# Reading a nanobody interface one mutation at a time

The surface this nanobody covers is part helix and part beta strand, with aromatic and aliphatic side chains lying among polar ones. It belongs to a DUF4286 domain-containing protein from Bacteroidota. All structures and binding effects described here are computed predictions, not measurements.

Target: MIVFNTTFHIDETLQDEFIEYILQEFIPMSTKSGILTSARFARIYGSNKDEGLSFAMEFQVETIELLEKWNKEESNYVYNLLMDKFKEKLVGFSTVLQTIDY

Starting nanobody: QVQLQESGGGLVQAGGSLRLSCAASGSDISLLNMGWYRQAPGKEREFVAAISLNGFTSYADSVKGRFTISRDNAKNTVYLQMNSLKPEDTAVYYCAVVRDEDGNVDYWGQGTQVTVSS

Predicted starting complex, target first:
């Protein structure tokens, strides 16, 4: 199981607008094809007011090959709309995780 | 194993522009976070710019507004557009695969020399 996680950093004054966009637009668009599933969106506890607010956006993907397909075919559209809306007020960093069963 | 080869360096007068390219081989960079670093003689290697696998960018304060990082996943290539160059931008510039948000690097390129004259 592959986990695709993005940590977002956003100005505190945009919190409500950002949360609304993620829930109403970003998650539905990201999961439309069924490659990304099991969306989980959360605020990162212990926020630093001087640096804004941080959020975790997590998806599951069955295989790395499917994530590569989604990234090639859909990612630019979805993330360009997100970045166009919030511009320099939003920054992010993404990681690709492989779950370890136990 | 990814291999990174920079190009586009050279001598330019202050106020000029250069575009650096980083061609990757051995692995597809589409799911990798990429960056540019630089090292001036006698100094430590320092962060210049990064671009996440999904297009988020970040810059060192000293280059904000003058440098632009971009990626072309179809060509397996990362770029650094450098405008309004200053003598203090003189350094060897390295392309890198960035491991994490703290700026740790998994792989370095060979480096390309940029020299900015007065």
């Amino acid at each position: 199981m592959i986990v695709f996680n993005t940590t977002f950093h956003i100005d505190e004054t945009l919190q409500d607008e950002f949360i609304e966009y993620i829930l109403q637009e970003f998650i539905p668009m990201s999961t439309k094809s069924g490659i990304l599933t099991s969306a989980r969106f959360a605020r990162i506890y212990g926020s630093n007011k001087d640096e804004g607010l941080s959020f975790a956006m997590e998806f599951q993907v069955e295989t790395i090959e499917l994530l590569e397909k989604w990234n090639k075919e859909e990612s630019n559209y979805v993330y360009n709309l997100l970045m166009d809306k919030f511009k320099e007020k939003l920054v992010g960093f993404s990681t690709v995780l492989q779950t370890i069963d136990y | 194993q990814v291999q990174l080869q920079e190009s586009g360096g050279g001598l330019v007068q202050a106020g000029g522009s250069l575009r650096l390219s980083c061609a990757a081989s051995g692995s597809d960079i589409s799911l990798l976070n990429m960056g540019w670093y630089r090292q001036a003689p006698g100094k430590e290697r320092e962060f210049v710019a990064a671009i996440s696998l999904n297009g988020f960018t970040s810059y060192a304060d000293s280059v904000k507004g003058r440098f632009t990082i971009s990626r072309d996943n179809a060509k397996n290539t990362v770029y650094l557009q450098m405008n309004s160059l200053k003598p203090e931008d003189t350094a060897v510039y390295y392309c890198a695969v960035v491991r994490d948000e703290d700026g740790n690097v998994d792989y370095w390129g060979q480096g390309t020399q940029v020299t900015v004259s007065s």

Numbering is sequential along each chain, without an antibody scheme. Each variant is compared with the parent sequence, meaning the best design up to that point.

## 1. What does E101D do in CDR3?

The binder's Glu101 hydrogen-bonds to the target's His9 and rests against Phe93. With E101D, the nanobody is predicted to bind more weakly. Aspartate keeps the Phe93 contact but loses the hydrogen bond, probably because it is one carbon too short.

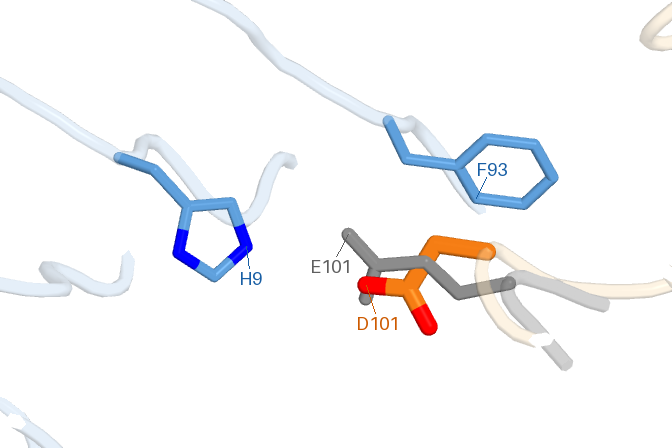
E101D beside target His9 and Phe93, with the old side chain gray, the new one orange and target residues blue. These views use one predicted model apiece and draw its polar contacts as dashes; the text follows the consensus of the predictions, so the two can differ.

## 2. How does S30H play out in CDR1?

S30H replaces a serine whose backbone hydrogen-bonds to the target's Asn71. Predicted binding is essentially unchanged, so the parent sequence stays. Histidine keeps that bond, which needs no particular side chain, and adds a contact with the target's Glu68 that seems to be worth little.

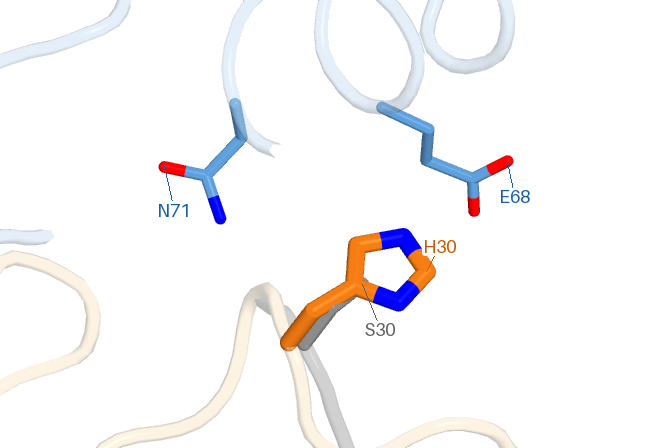
S30H with target Glu68 and Asn71.

## 3. What happens with S52D?

In CDR2, Ser52 only grazes the target's Gly92. The S52D variant is expected to be a stronger binder and becomes the parent sequence.

Aspartate lies against the target's Phe93 and hydrogen-bonds to both the backbone and side chain of Ser94, likely anchoring the loop to this strand. Nearby, the binder's Asn54 gains contacts with Phe4 and Ser75, and a backbone bond to Asn71 now comes from Leu53 instead of Ser30.

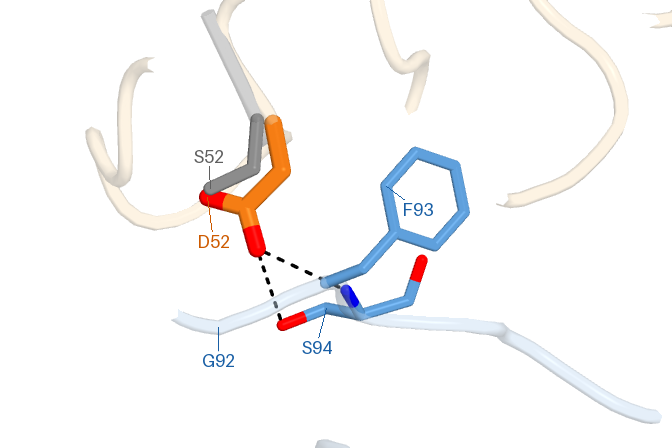
S52D with target Gly92, Phe93 and Ser94.

## 4. What does a side chain at position 55 do?

G55S replaces a CDR2 glycine that just brushes the target's Met83. The variant is predicted to bind more weakly. Serine makes only glancing contact with Asn76 and Met83, which does not explain the loss. The loop may need a backbone shape that glycine adopts more easily.

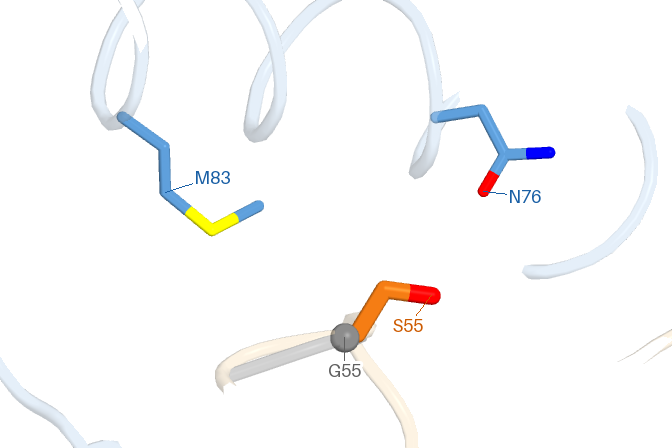
G55S with target Asn76 and Met83.

## 5. How does L53E affect binding?

The binder's Leu53 sits against the target's Phe4 and Ser94, with its backbone bonded to Asn71. L53E is expected to make a much weaker binder. No reliable bound arrangement emerges, so there are no new contacts to read. Burying a charge beside a phenylalanine ring is a plausible cost.

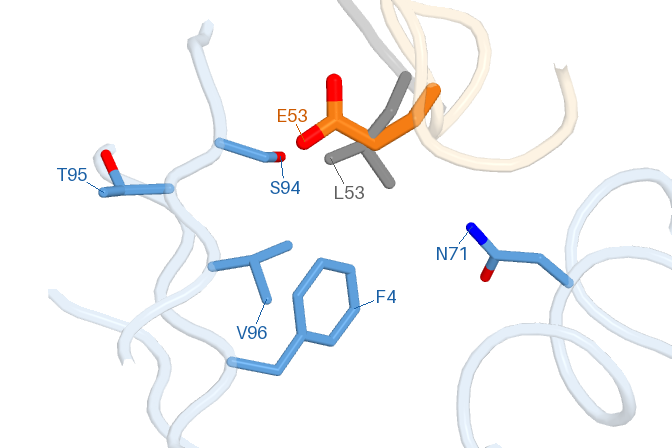
L53E with target Phe4, Asn71 and Ser94.

## 6. What does the hydroxyl of F56Y change?

Phe56 of CDR2 nestles among the target's Phe8, Tyr79, Met83, Leu90, Val91 and Gly92. F56Y is predicted to bind far more weakly. Tyrosine keeps most of these neighbors but loses Leu90, and its hydroxyl finds no hydrogen bond on the target. The pocket probably has little room for a polar tip.

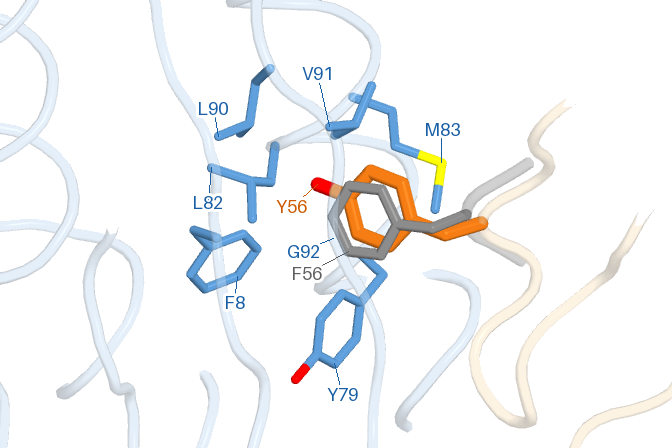
F56Y with target Phe8, Tyr79, Met83 and Leu90.

## 7. What about glutamine at position 53?

L53Q puts a neutral amide in place of the leucine touching the target's Phe4 and Ser94. The result is expected to be a weaker binder. Glutamine reaches both residues, but the backbone bond to Asn71 goes, as does the contact between the binder's Asn54 and Phe4. Polarity seems unwelcome here even without a charge, though it costs less than with glutamate.

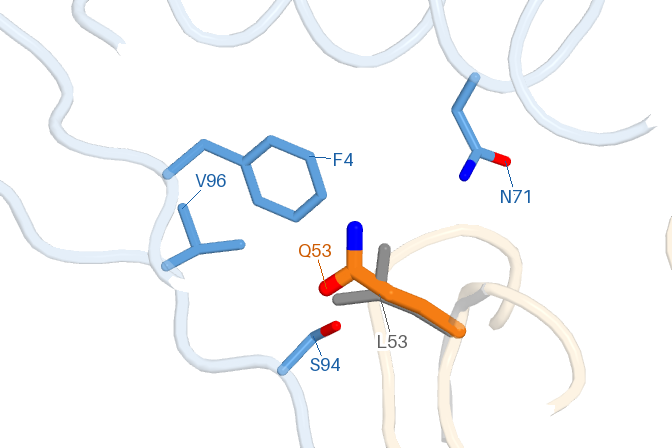
L53Q with target Phe4, Asn71 and Ser94.

## 8. How does F56S fare?

F56S swaps the binder ring lying among the target's Phe8, Tyr79, Met83 and Leu90 for a small polar group. Much weaker binding is predicted. The nanobody no longer settles into a dependable position, which suggests that the ring is one of its main anchors.

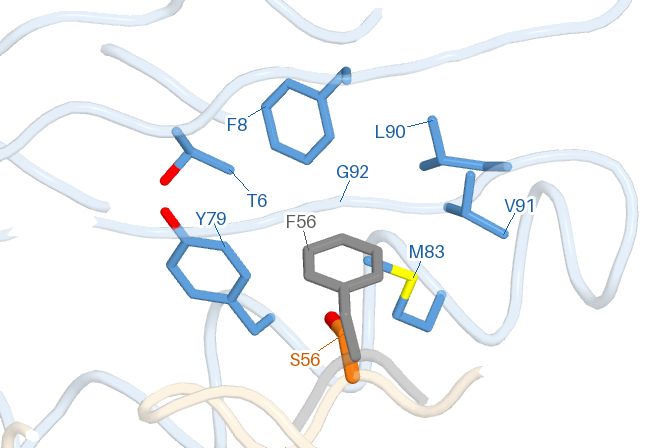
F56S with target Phe8, Tyr79, Met83 and Leu90.

## 9. What does D28F do in CDR1?

The binder's Asp28 has no consistent contact with the target. With D28F, the nanobody is predicted to bind more tightly, and the mutation joins S52D in the parent sequence.

The ring lies on the target's helical Ile64, Glu65 and Glu68, and the binder's Ser30 gains a hydrogen bond to Glu68. Covering nonpolar surface probably helps, as may removing a negative charge near two glutamates.

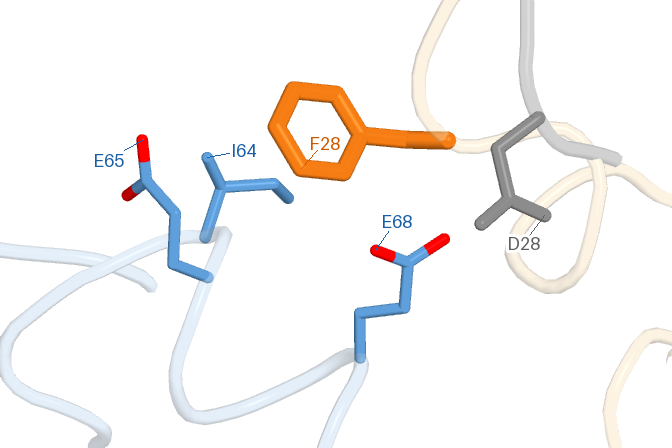
D28F with target Ile64, Glu65 and Glu68, the old binder overlaid on the new pose.

## 10. What if position 53 has no side chain?

L53G removes the binder side chain that meets the target's Phe4 and Ser94. This variant is expected to be a weaker binder. The backbone bond to Asn71 survives, but both packing contacts vanish and neighboring hydrogen bonds rearrange. Leucine's nonpolar bulk appears to contribute in its own right.

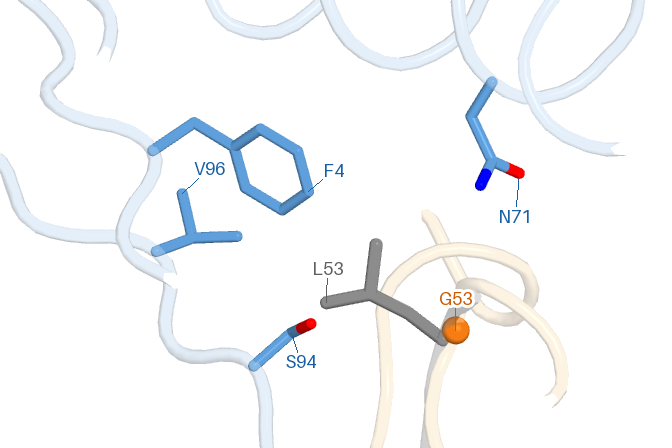
L53G with target Phe4, Asn71 and Ser94.

## 11. What follows from N54V?

The binder's Asn54 touches the target's Phe4 and Tyr79 and hydrogen-bonds to Ser75, Tyr79 and Ser94. Tighter binding is predicted for N54V, which is carried forward with S52D and D28F.

Valine gives up those hydrogen bonds but stays against both rings, while the binder's Ser30 regains its backbone bond to Asn71. A buried amide has to shed water, and its bonds may not have repaid that cost. A small hydrophobic group likely suits these aromatic neighbors better.

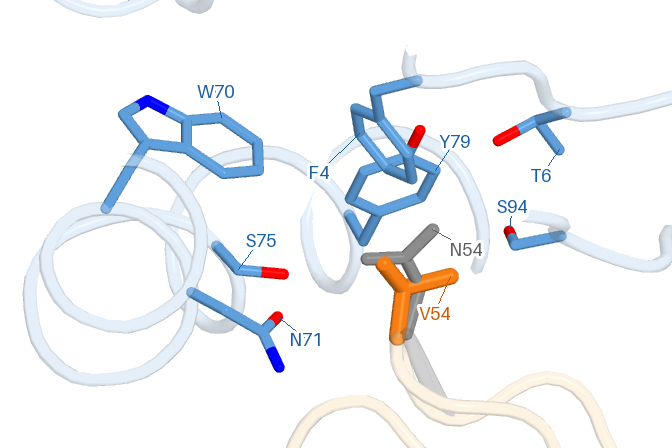
N54V with target Phe4, Ser75, Tyr79 and Ser94.

## 12. How does a ring behave at position 53?

L53F enlarges the binder residue resting on the target's Phe4 and Ser94. The variant is expected to bind about as well as the parent sequence, which keeps its leucine. Phenylalanine preserves the existing contacts and extends to Thr95 and Val96. The position seems to want hydrophobic bulk, with no clear reward for exceeding leucine.

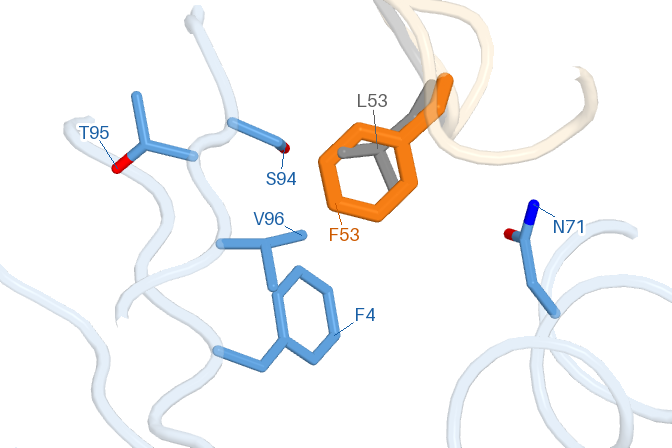
L53F with target Phe4, Ser94, Thr95 and Val96.

## 13. What does L31P do?

Leu31 of CDR1 fits against the target's helical Ile64, Leu67, Glu68 and Asn71. L31P is predicted to bind much more weakly. Proline retains only Ile64, and the binder also loses hydrogen bonds from Ser30 to Glu68 and from Glu101 to His9. Lost packing is a likely cause, perhaps compounded by proline's rigid backbone.

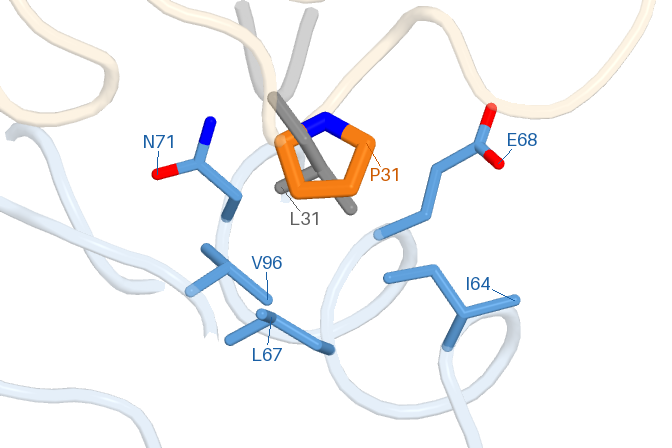
L31P with target Ile64, Leu67, Glu68 and Asn71.

## 14. How does F56Y fare in the current parent sequence?

F56Y returns with Phe28 and Val54 in place, and the binder's Phe56 now touches the target's Thr6 as well as its earlier pocket. The variant is expected to be a weaker binder, though by less than before. Tyrosine misses Thr6 and Leu90, and the binder's Asp52 loses its contact with Phe93. The hydroxyl again appears to spoil the fit.

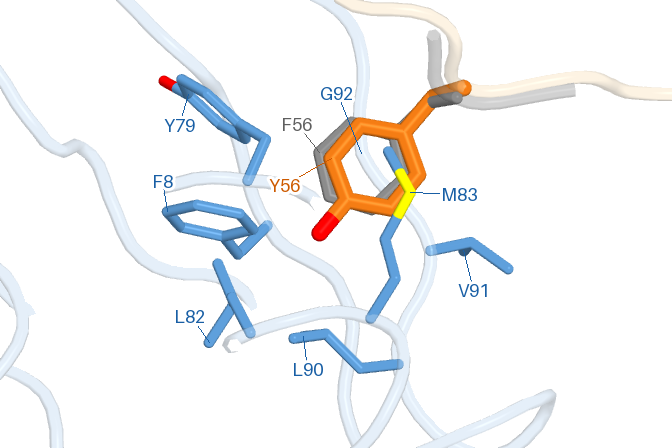
F56Y with target Phe8, Tyr79, Met83 and Leu90.

## 15. What about serine at position 31?

L31S replaces the binder leucine that meets the target's Ile64, Leu67, Glu68 and Asn71. Predicted binding is far weaker. Serine only skims Leu67, Glu68 and Val96. Since it lacks proline's backbone constraint, the missing hydrophobic side chain looks like the shared problem.

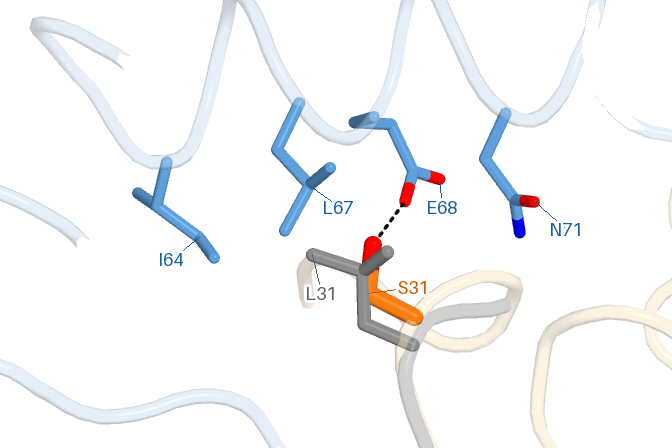
L31S with target Ile64, Leu67, Glu68 and Asn71.

## 16. What does the extra carbon of N33Q change?

Asn33 of CDR1 rests on the target's Phe93 and hydrogen-bonds to the Ser94 backbone. With N33Q, the nanobody is predicted to bind more weakly. Glutamine still touches Phe93 but loses the bond, and the binder's Glu101 lets go of His9. The longer side chain probably puts its amide out of register with the strand.

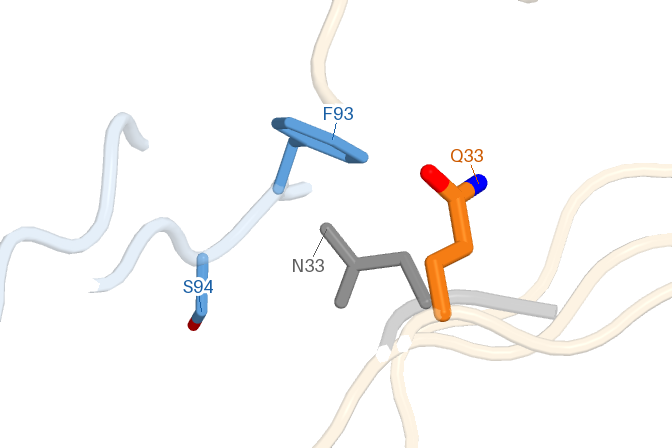
N33Q with target Phe93 and Ser94.

## 17. How does the current parent sequence respond to F56S?

F56S again removes the binder ring from the pocket around the target's Phe8, Tyr79 and Met83, this time with Phe28 and Val54 present. A weaker binder is expected, though the drop is smaller than before.

Serine touches Val91 and Gly92 and hydrogen-bonds to the Gly92 backbone. The nanobody shifts, with its Phe28 trading Ile64 and Glu65 for Leu67 and Asn71. The newer hydrophobic contacts may keep it docked without making up for the vacated pocket.

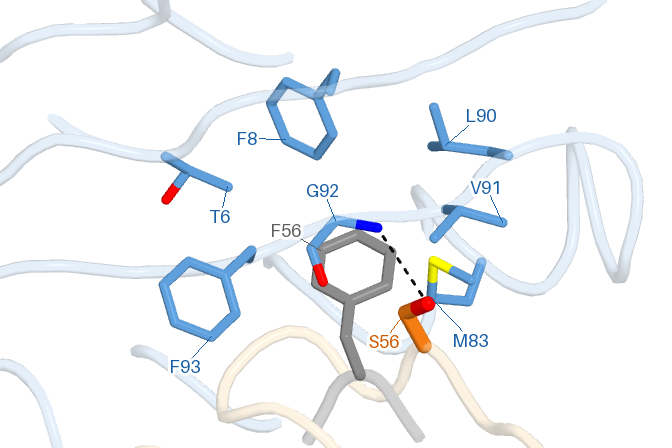
F56S with target Phe8, Met83, Val91 and Gly92.

## 18. What does F28Y change?

F28Y adds a hydroxyl to the binder ring lying on the target's Ile64, Glu65 and Glu68. Predicted binding hardly moves, and the parent sequence keeps phenylalanine. Tyrosine holds the same contacts and adds a hydrogen bond to Glu65. This site is probably exposed enough to accept a hydroxyl, with competition from water leaving the bond little value.

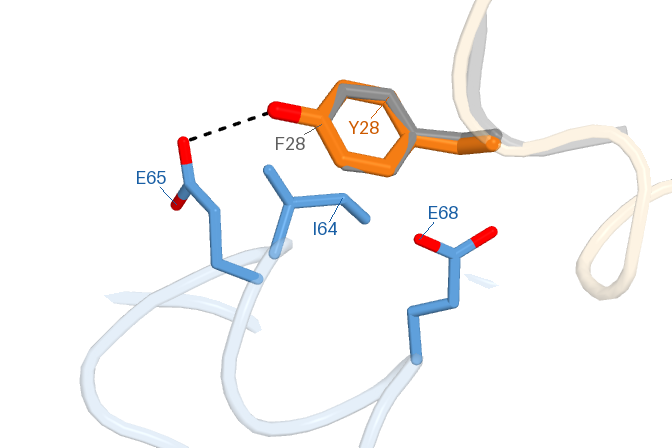
F28Y with target Ile64, Glu65 and Glu68.

## 19. How does alanine do at position 31?

L31A trims the binder leucine set against the target's Ile64, Leu67, Glu68 and Asn71 to a methyl group. It is expected to be a much weaker binder. Alanine makes only faint contact with Ile64 and Val96, and the bond from the binder's Glu101 to His9 is lost. Alongside proline and serine, this suggests that the site needs leucine's reach as well as its nonpolar character.

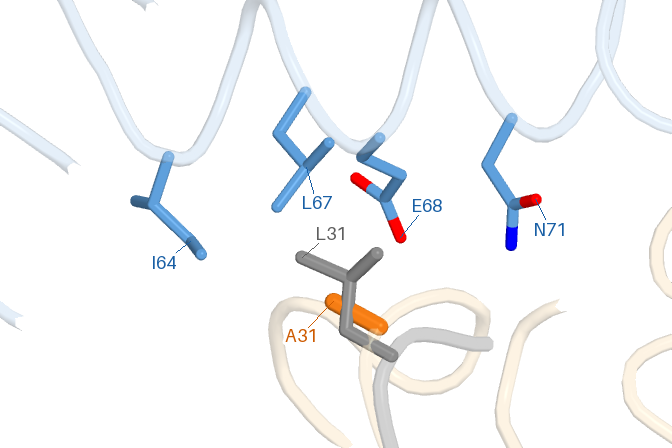
L31A with target Ile64, Leu67, Glu68 and Asn71.

## What does this target want from a binder?

The best design combines D28F, S52D and N54V. It is predicted to bind far more tightly than the starting nanobody, with a confidently modelled interface.

Final nanobody: QVQLQESGGGLVQAGGSLRLSCAASGSFISLLNMGWYRQAPGKEREFVAAIDLVGFTSYADSVKGRFTISRDNAKNTVYLQMNSLKPEDTAVYYCAVVRDEDGNVDYWGQGTQVTVSS

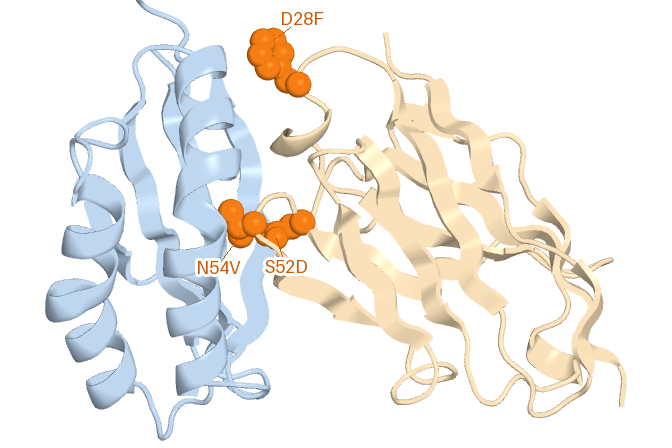
The final complex, with the target pale blue, the binder pale orange and side chains that differ from the start as orange spheres.

The predictions favor two hydrophobic anchors on the binder: Leu31 against the target's helical patch around Ile64 and Leu67, and Phe56 in the pocket lined by Phe8, Tyr79, Met83 and Leu90. In support, they favor phenylalanine or tyrosine at 28, leucine or phenylalanine at 53, and valine at 54 against the target's Phe4 and Tyr79.

The favored polar residues are those that reach a specific partner: the binder's Asn33 and Asp52 to the target's Ser94, and Glu101 to His9. Position 30 accepts serine or histidine, and glycine is preferred to serine at 55.

The predictions argue against shrinking either anchor, adding a hydroxyl to Phe56, putting a polar residue or glycine at 53, lengthening Asn33 or shortening Glu101.